Target, an Lcl C-terminal domain-containing protein from Vibrio: MKLKLCLGAIATLLSVNAIAQTCVTTQTASHQDGQFIDRKDGTLLDVTTNLLWSKCNLGETYNASTDTCDGTALKYQNWSDALVATQDSTLTTIAGRPGFRLPNIKELSSIVDYRCTRPAINLTFFPTTTNEPYWTNTPDAHSVNSHYEGLIIDFDEALEVITDPDNVPSPLVRLVKEFN

Starting design, a 75-residue minibinder: MNRFERAARAAVEELKGEIKSPEDREEVERIFVAMSTGKLSSRQARAELEKKLSEEEAKAVARAAFKLYVASLDV

Predicted complex (target, then binder):
Amino acid sequence: MKLKLCLGAIATLLSVNAIAQTCVTTQTASHQDGQFIDRKDGTLLDVTTNLLWSKCNLGETYNASTDTCDGTALKYQNWSDALVATQDSTLTTIAGRPGFRLPNIKELSSIVDYRCTRPAINLTFFPTTTNEPYWTNTPDAHSVNSHYEGLIIDFDEALEVITDPDNVPSPLVRLVKEFN
Amino acid sequence: MNRFERAARAAVEELKGEIKSPEDREEVERIFVAMSTGKLSSRQARAELEKKLSEEEAKAVARAAFKLYVASLDV
């Protein structure tokens, strides 16, 4: 009699960890069916842009046997640090393919799912995307703060291009390249 | 007129069915230009919109303005 109660408690604890993402499926879709091809090697091909995206955040490791992004993502408080890190070919080689880089703001905006918040992305394709800012390689030419020179997209709601680094958690990086 | 002012007017024109008051449309244009020129952060711009609009209206405006702002950048 008492053994069955223990199993019930374990199941209840697992249900508390549900993702808090909210998506409105009655709005116009941001992406077409079949637009993203999961290559099963840690990369995703967007056939409409011919861009090859890393499935995982920079600093995570794709595990093909579990189809997961393992480890801890890297974060960079300053744009210059993110730019320097993406010059390191050991960080910018994904699935044996060299030449991954920071996206520009238009490229990163192209993977935003405007129907969703927390995060504003399709978690089926980008499962470890956080509700946090992500760097681009696009300069903020109009910044009023001279030490904050790059544009970011905050995937919490994807409504903000943040220009004040003192009020932004250290942003993450999602790498991309042209598909050859 | 500079490219930021053109983008702001295009955004307001696209949203004119959602922003009924001409005074509110002028304020949205001003806030969009201020964000585009770095005088306001995008978070500050959203807070300014929420003074005039409901939360849901401000989100819709900010989302459309963000898409048009990104489209206007020369990258």

The site combined a helical patch of the target (I105, K106 and S109), the strand residue I153, and loops carrying Y114 and the acidic and hydrophobic stretch from E157 to V161. Binder helix 3 offered R43 and R46 to the acidic residues, helix 4 laid R63, F66, K67 and V70 across Y114 and nearby hydrophobic side chains, and the tail ended with V75 against N104 and K106. Below, residues numbered above 100 belong to the target, and the rest to the binder unless stated otherwise.

All structures were predicted, and every outcome was computed from them, with nothing measured.

## Design 1: helix 4 and the tail

V70L+A71E+L73W was predicted to be deleterious relative to the starting design. V70 had rested against I105 and K106, while the backbones of A71 and L73 hydrogen-bonded to K106. The mutant could not be placed reliably on the target, so no single mutation could be blamed.

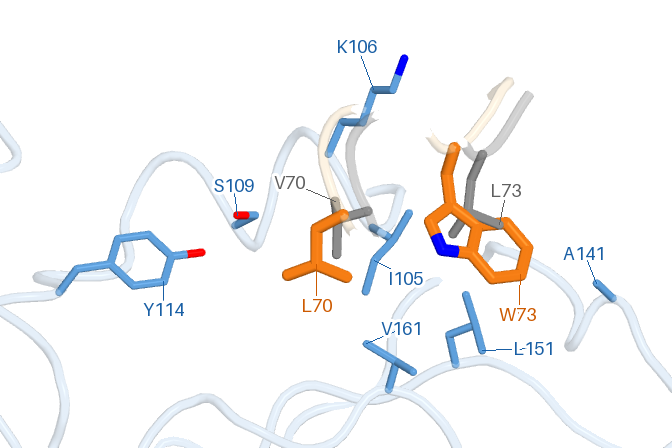
L73W and V70L near target I105, K106 and L151, with old side chains gray, new ones orange and target residues blue. Here and below, any dashes link polar atoms that lie close in one sampled model; the description keeps to bonds found in a majority of the models.

## Design 2: helices 2 and 4

T37E+A60Q+V70I was favored by the calculation and became the best design so far. I70 kept the valine's contacts with I105 and K106 and also reached S109 and V161, suggesting that its extra carbon filled available space. E37 had no consistent partner, and Q60 only grazed target Q27. Elsewhere, R46 gained a salt bridge to E160, while R43 lost D154 and F4 left H142. V70I was the likeliest contributor, though it was not tested alone.

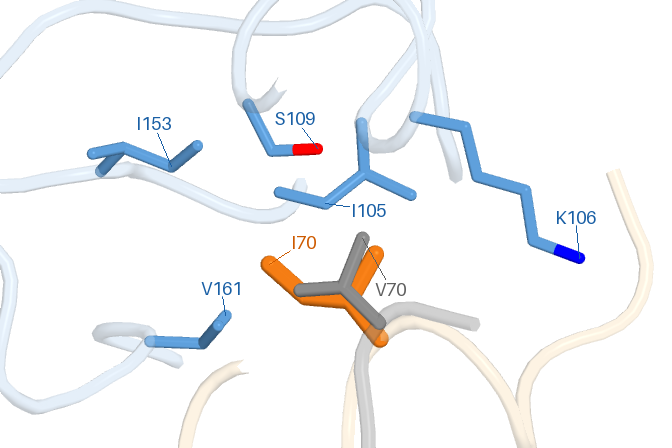
V70I beside target I105, K106, S109 and V161.

## Design 3: helix 3 and the tail

R43Y+L73Y+V75T was expected to hurt badly. Tyrosine could not reproduce the salt bridge from R43 to E160, and threonine put a hydroxyl where V75 had leaned on N104 and K106. Either might have mattered, but the prediction gave no dependable binding arrangement to inspect.

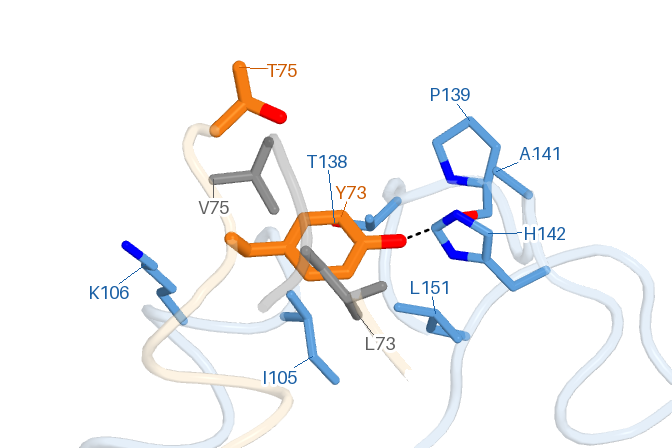
L73Y and V75T near target I105, K106, T138 and H142.

## Design 4: positions 55 and 67

The calculation strongly disfavored E55S+K67R. Position 55 stayed out of the interface, and R67 lay against Y114 as the lysine had. Farther away, S42 lost its packing and hydrogen bond with V161, and R46 its salt bridge to E160. The contacts at the mutated positions did not explain this.

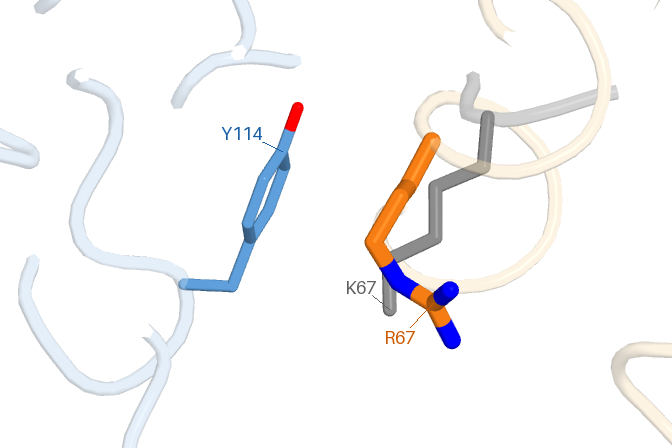
K67R beside target Y114.

## Design 5: aromatics on helix 4

K59W+Q60Y+K67Y was predicted to be highly deleterious. W59 traded the lysine's salt bridge to E157 for packing on T117, E157 and L159. Y60 met target Q27 and Y114, whereas Y67 left Y114 and merely brushed S109. The binder shifted, moving S42 from E160 and V161 to L159, so the added aromatic contacts apparently did not compensate for those displaced.

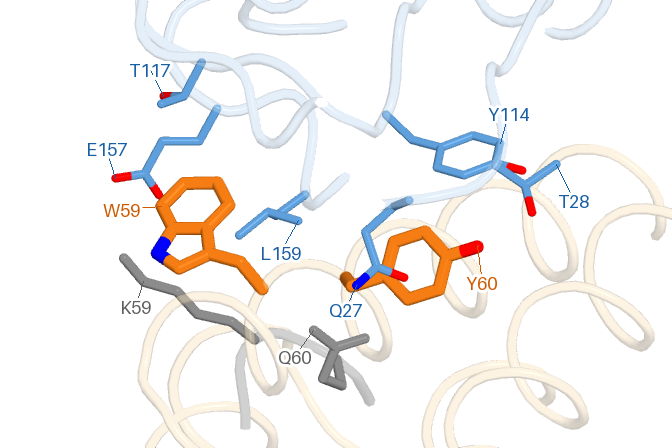
K59W and Q60Y near target Q27, Y114, E157 and L159.

## Design 6: positions 62 and 75

A62V+V75D was expected to hurt substantially. A62 had sat against L159, where a branched side chain may have been too bulky. Aspartate might seem a natural partner for K106, but it replaced the nonpolar contact of V75. With the binder's placement uncertain, neither idea could be checked.

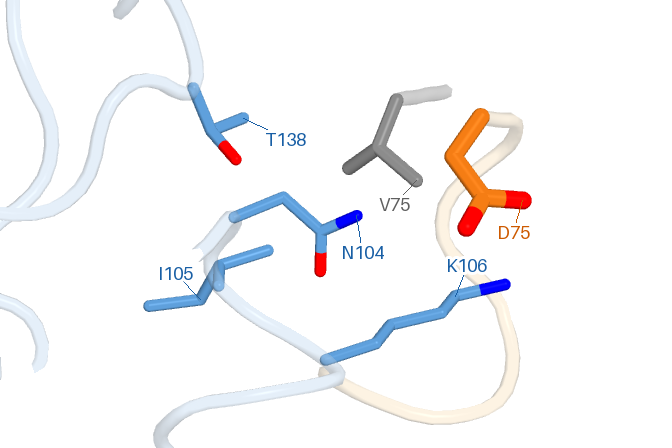
V75D near target N104, K106 and T138.

## Design 7: positions 59, 67 and 75

K59R+K67M+V75S was heavily disfavored. R59 touched E157 and L159 but, despite its charge, did not keep the salt bridge. M67 lost Y114, and S75 made only glancing contacts in place of the valine's packing. S42 also let go of V161, and A62 of L159, leaving a thinner interface in several places.

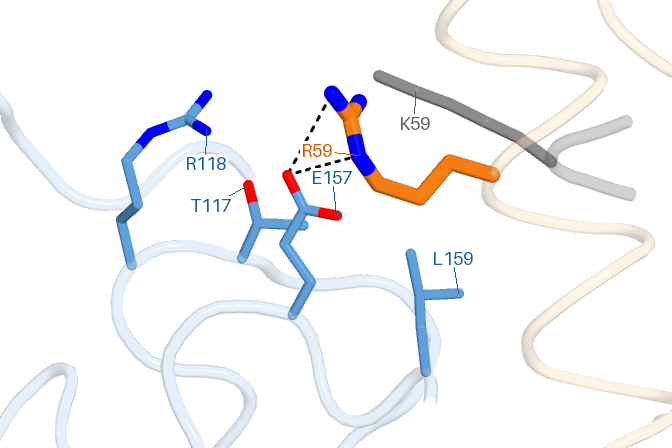
K59R near target R118, E157 and L159.

## Design 8: two loop leucines

L40I+L73A was predicted to be beneficial and became the best design so far. I40 gave up a marginal contact with V144. A73 kept the hydrogen bond to K106, which used the backbone and needed no large side chain. Y69 gained packing on L151, and A71 regained its backbone hydrogen bond to K106, so the benefit may have come from neighbors settling more closely.

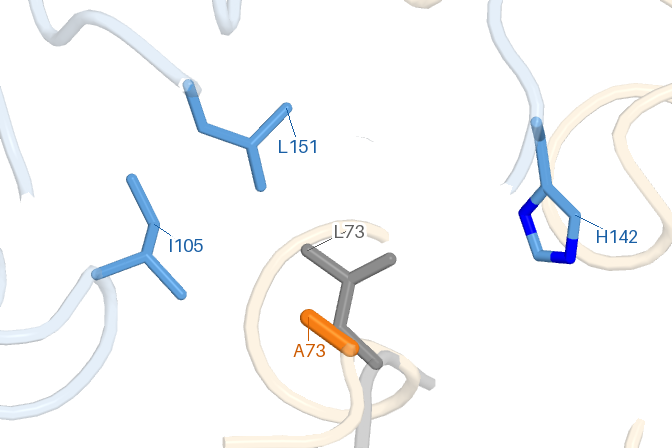
L73A near target I105, H142 and L151.

## Design 9: positions 62, 70 and 73

A62S+I70M+A73L was expected to hurt considerably. The more polar S62 hardly reached L159, and M70 retained I105 and S109 but lost K106 and V161. L73 kept the backbone hydrogen bond, while Y69 left L151. Flexible methionine seemed a poorer fit than branched isoleucine, although the accompanying mutations clouded the comparison.

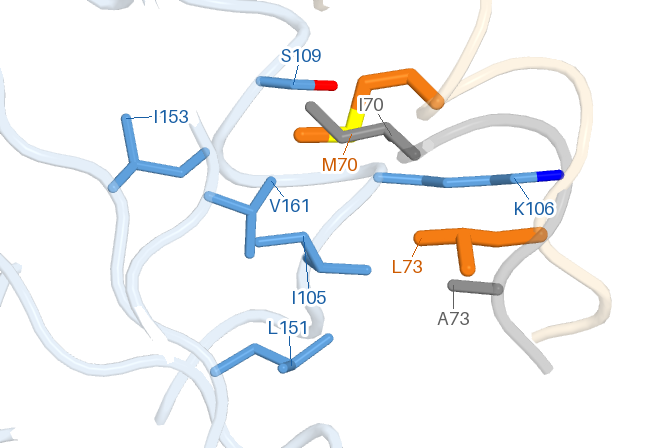
I70M and A73L near target I105, S109, L151 and V161.

## Design 10: positions 46, 62 and 75

The calculation strongly disfavored R46A+A62S+V75L. R46 had formed salt bridges with E157 and E160 while lying on L159, a dual role that alanine could not fill. The supports at A62 and V75 changed too, and no trustworthy complex emerged to separate the effects.

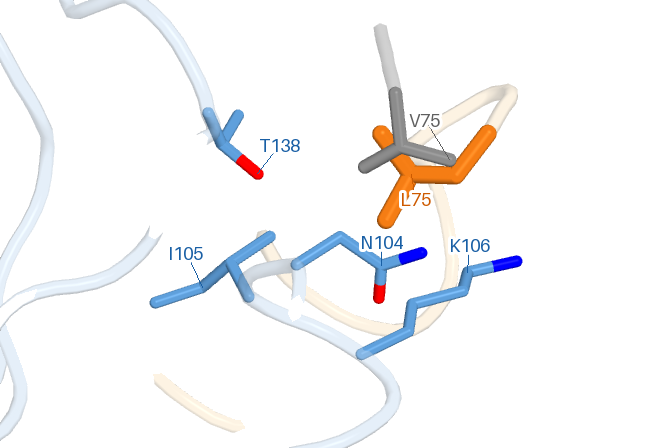
V75L near target N104, I105 and K106.

## Design 11: helix 3 and the tail

R43K+A73F+V75A was predicted to be markedly deleterious. F73 added packing on I105, T138, H142 and L151. However, K43 touched E160 without the arginine's salt bridge, R46 also lost E160, and A75 scarcely reached K106. Extra hydrophobic contact at the tail apparently could not offset these losses.

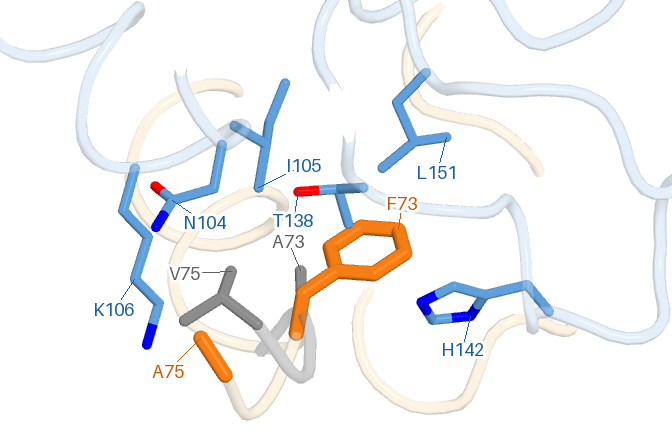
A73F and V75A near target I105, K106, H142 and L151.

## Design 12: helices 1 and 4

A10L+K67R was expected to hurt greatly and yielded no reliable binding geometry. A10 had made no lasting target contact, so leucine there may have disturbed the binder's own packing. K67R had now appeared in two disfavored designs, casting suspicion on even this conservative change beside Y114.

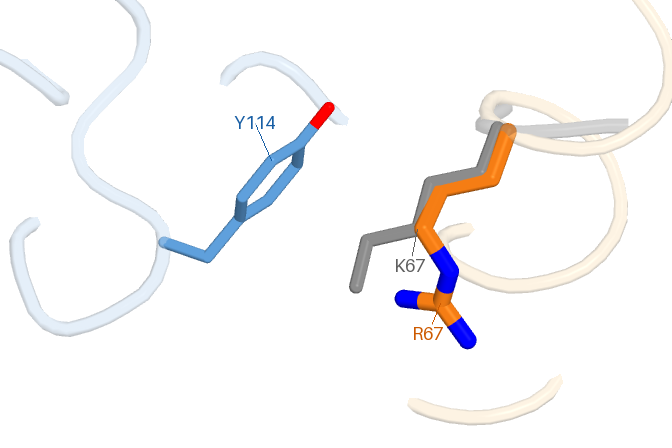
K67R next to target Y114.

## Design 13: positions 43, 46 and 70

R43Y+R46D+I70V was strongly disfavored, and the binder's position became uncertain. The arginines' salt bridges to E157 and E160 were no longer possible, and D46 would probably have been repelled by those glutamates. Position 70 also returned to valine, which had covered less of the target in the starting design.

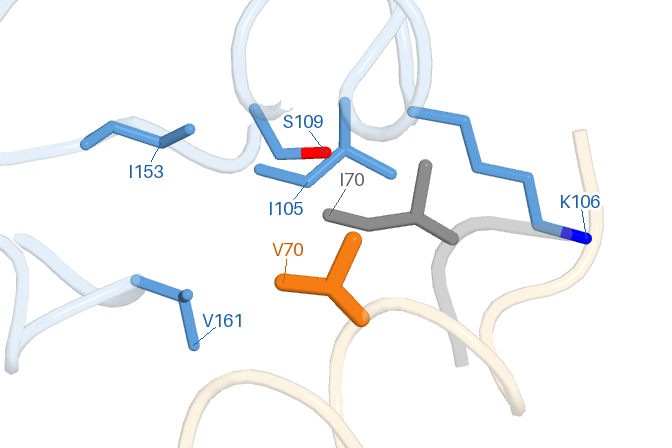
I70V near target I105, K106, S109 and V161.

## Design 14: three leucines

F32L+K59L+A73L was predicted to be highly beneficial and became the best design so far. Local contacts changed little: position 32 stayed off the target, L59 packed on L159 as K59 by then did, and L73 kept the backbone hydrogen bond to K106.

The binder as a whole shifted, however. F4 settled onto H142, V161 and I162, while S42 left V161 and R43 moved from E160 to D156, near the like-charged R118. Leucine plausibly suited L159 better than lysine, and F32L may have repacked the binder, but neither was isolated. A73L had also appeared in the disfavored design 9, so it did not determine the outcome alone.

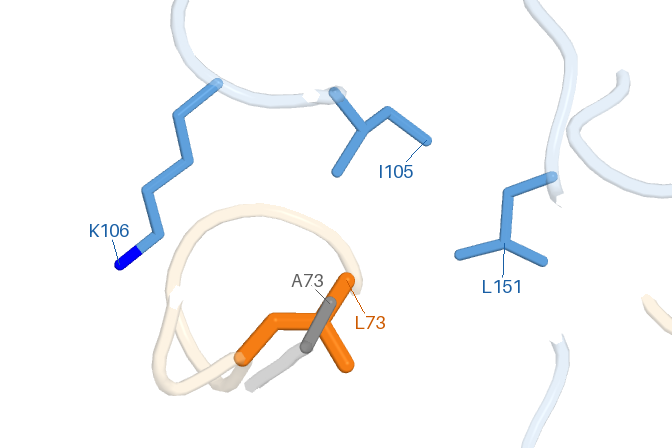
A73L near target I105, K106 and L151.

## Design 15: positions 35 and 63

M35Y+R63K was expected to hurt severely. Y35 kept the methionine's contact with L159 and added a hydrogen bond to its backbone. K63 preserved the arginine's bonds to the C116 and E157 backbones but exchanged the one to Y114 for T117. F4 lost H142, V161 and I162, which may have outweighed the new hydrogen bonds.

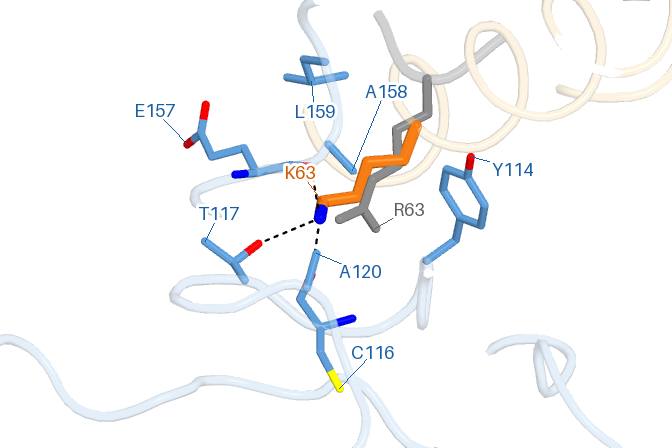
R63K near target Y114, C116, T117 and E157.

## Design 16: positions 37, 43 and 63

E37L+R43W+R63Y was predicted to be very deleterious. L37 remained peripheral, and W43 escaped R118 but forfeited the salt bridge to D156. Y63 packed more broadly and still bonded to the E157 backbone, yet lost the hydrogen bonds to Y114 and C116. F4 also slipped off V161 and I162, and R46 off L159.

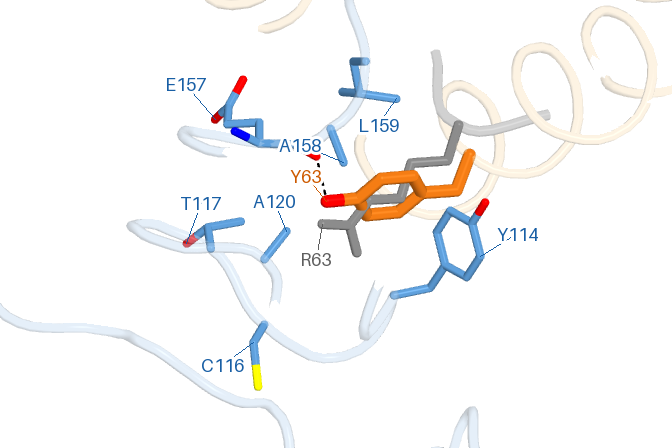
R63Y near target Y114, C116, E157 and A158.

## Design 17: positions 35, 66 and 67

The calculation heavily disfavored M35L+F66W+K67G. F66 had nestled among Y114, I153, A158, L159 and V161, whereas W66 lay against V144 and E160, suggesting that tryptophan did not fit the pocket. L35 lost L159, and G67 lost Y114 and may have weakened the helix. The binder moved, and F4 lost its contacts.

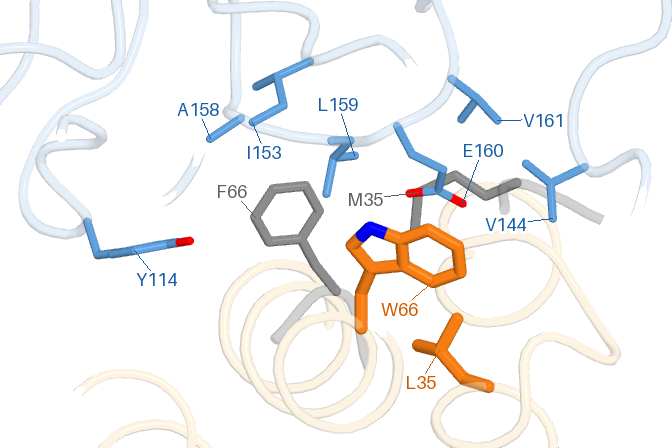
F66W and M35L near target Y114, I153, L159 and V161.

## Design 18: positions 63 and 73

R63Y+L73Q was expected to hurt a great deal. Q73 kept the backbone hydrogen bond and added contacts with I105 and L151, but Y63 again lost the bonds to Y114 and C116. F4 and I70 came away from V161, and L59 from L159. The resemblance to design 16 suggested that arginine's ability to bridge several backbone carbonyls mattered more than aromatic packing.

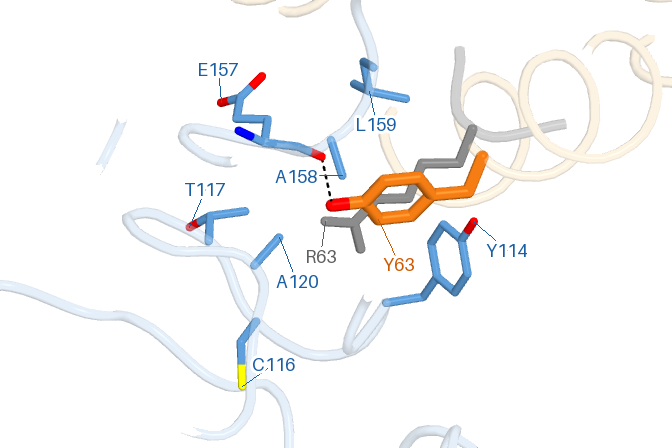
R63Y among target Y114, C116, E157 and L159.

## What the target wanted

Design 14 was the best overall, strongly favored over the start and with a confidently predicted interface. It carried F32L+T37E+L40I+K59L+A60Q+V70I, with position 73 back at leucine.

Final design: MNRFERAARAAVEELKGEIKSPEDREEVERILVAMSEGKISSRQARAELEKKLSEEEALQVARAAFKLYIASLDV

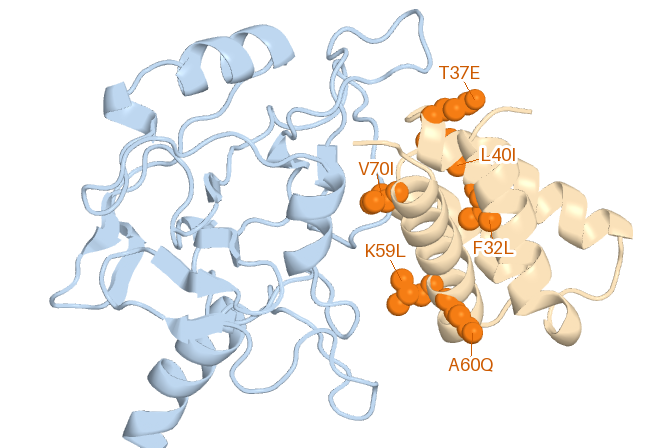
The final complex, with the target pale blue, the binder pale orange and side chains that differ from the start as orange spheres.

The predictions favored a closely fitted hydrophobic center: phenylalanine at 66 among Y114, I153, L159 and V161, isoleucine at 70 between I105 and V161, and M35, L59 and a small A62 around L159. F4 extended this surface to H142 and I162.

Around that center, they favored arginine at 63 to hydrogen-bond with the Y114, C116 and E157 backbones, arginines at 43 and 46 for the acidic loop, S42 for hydrogen bonds to E157 and E160, and lysine at 67 against Y114. At the tail, valine was preferred at 75, while position 73 held K106 through its backbone and accommodated alanine or leucine.

The predictions argued against removing the arginines, replacing K67 or V75, and introducing large aromatics along helix 4 or the tail, even when these added contacts. Because mutations always came in groups, these preferences were inferences, firmest where a pattern recurred.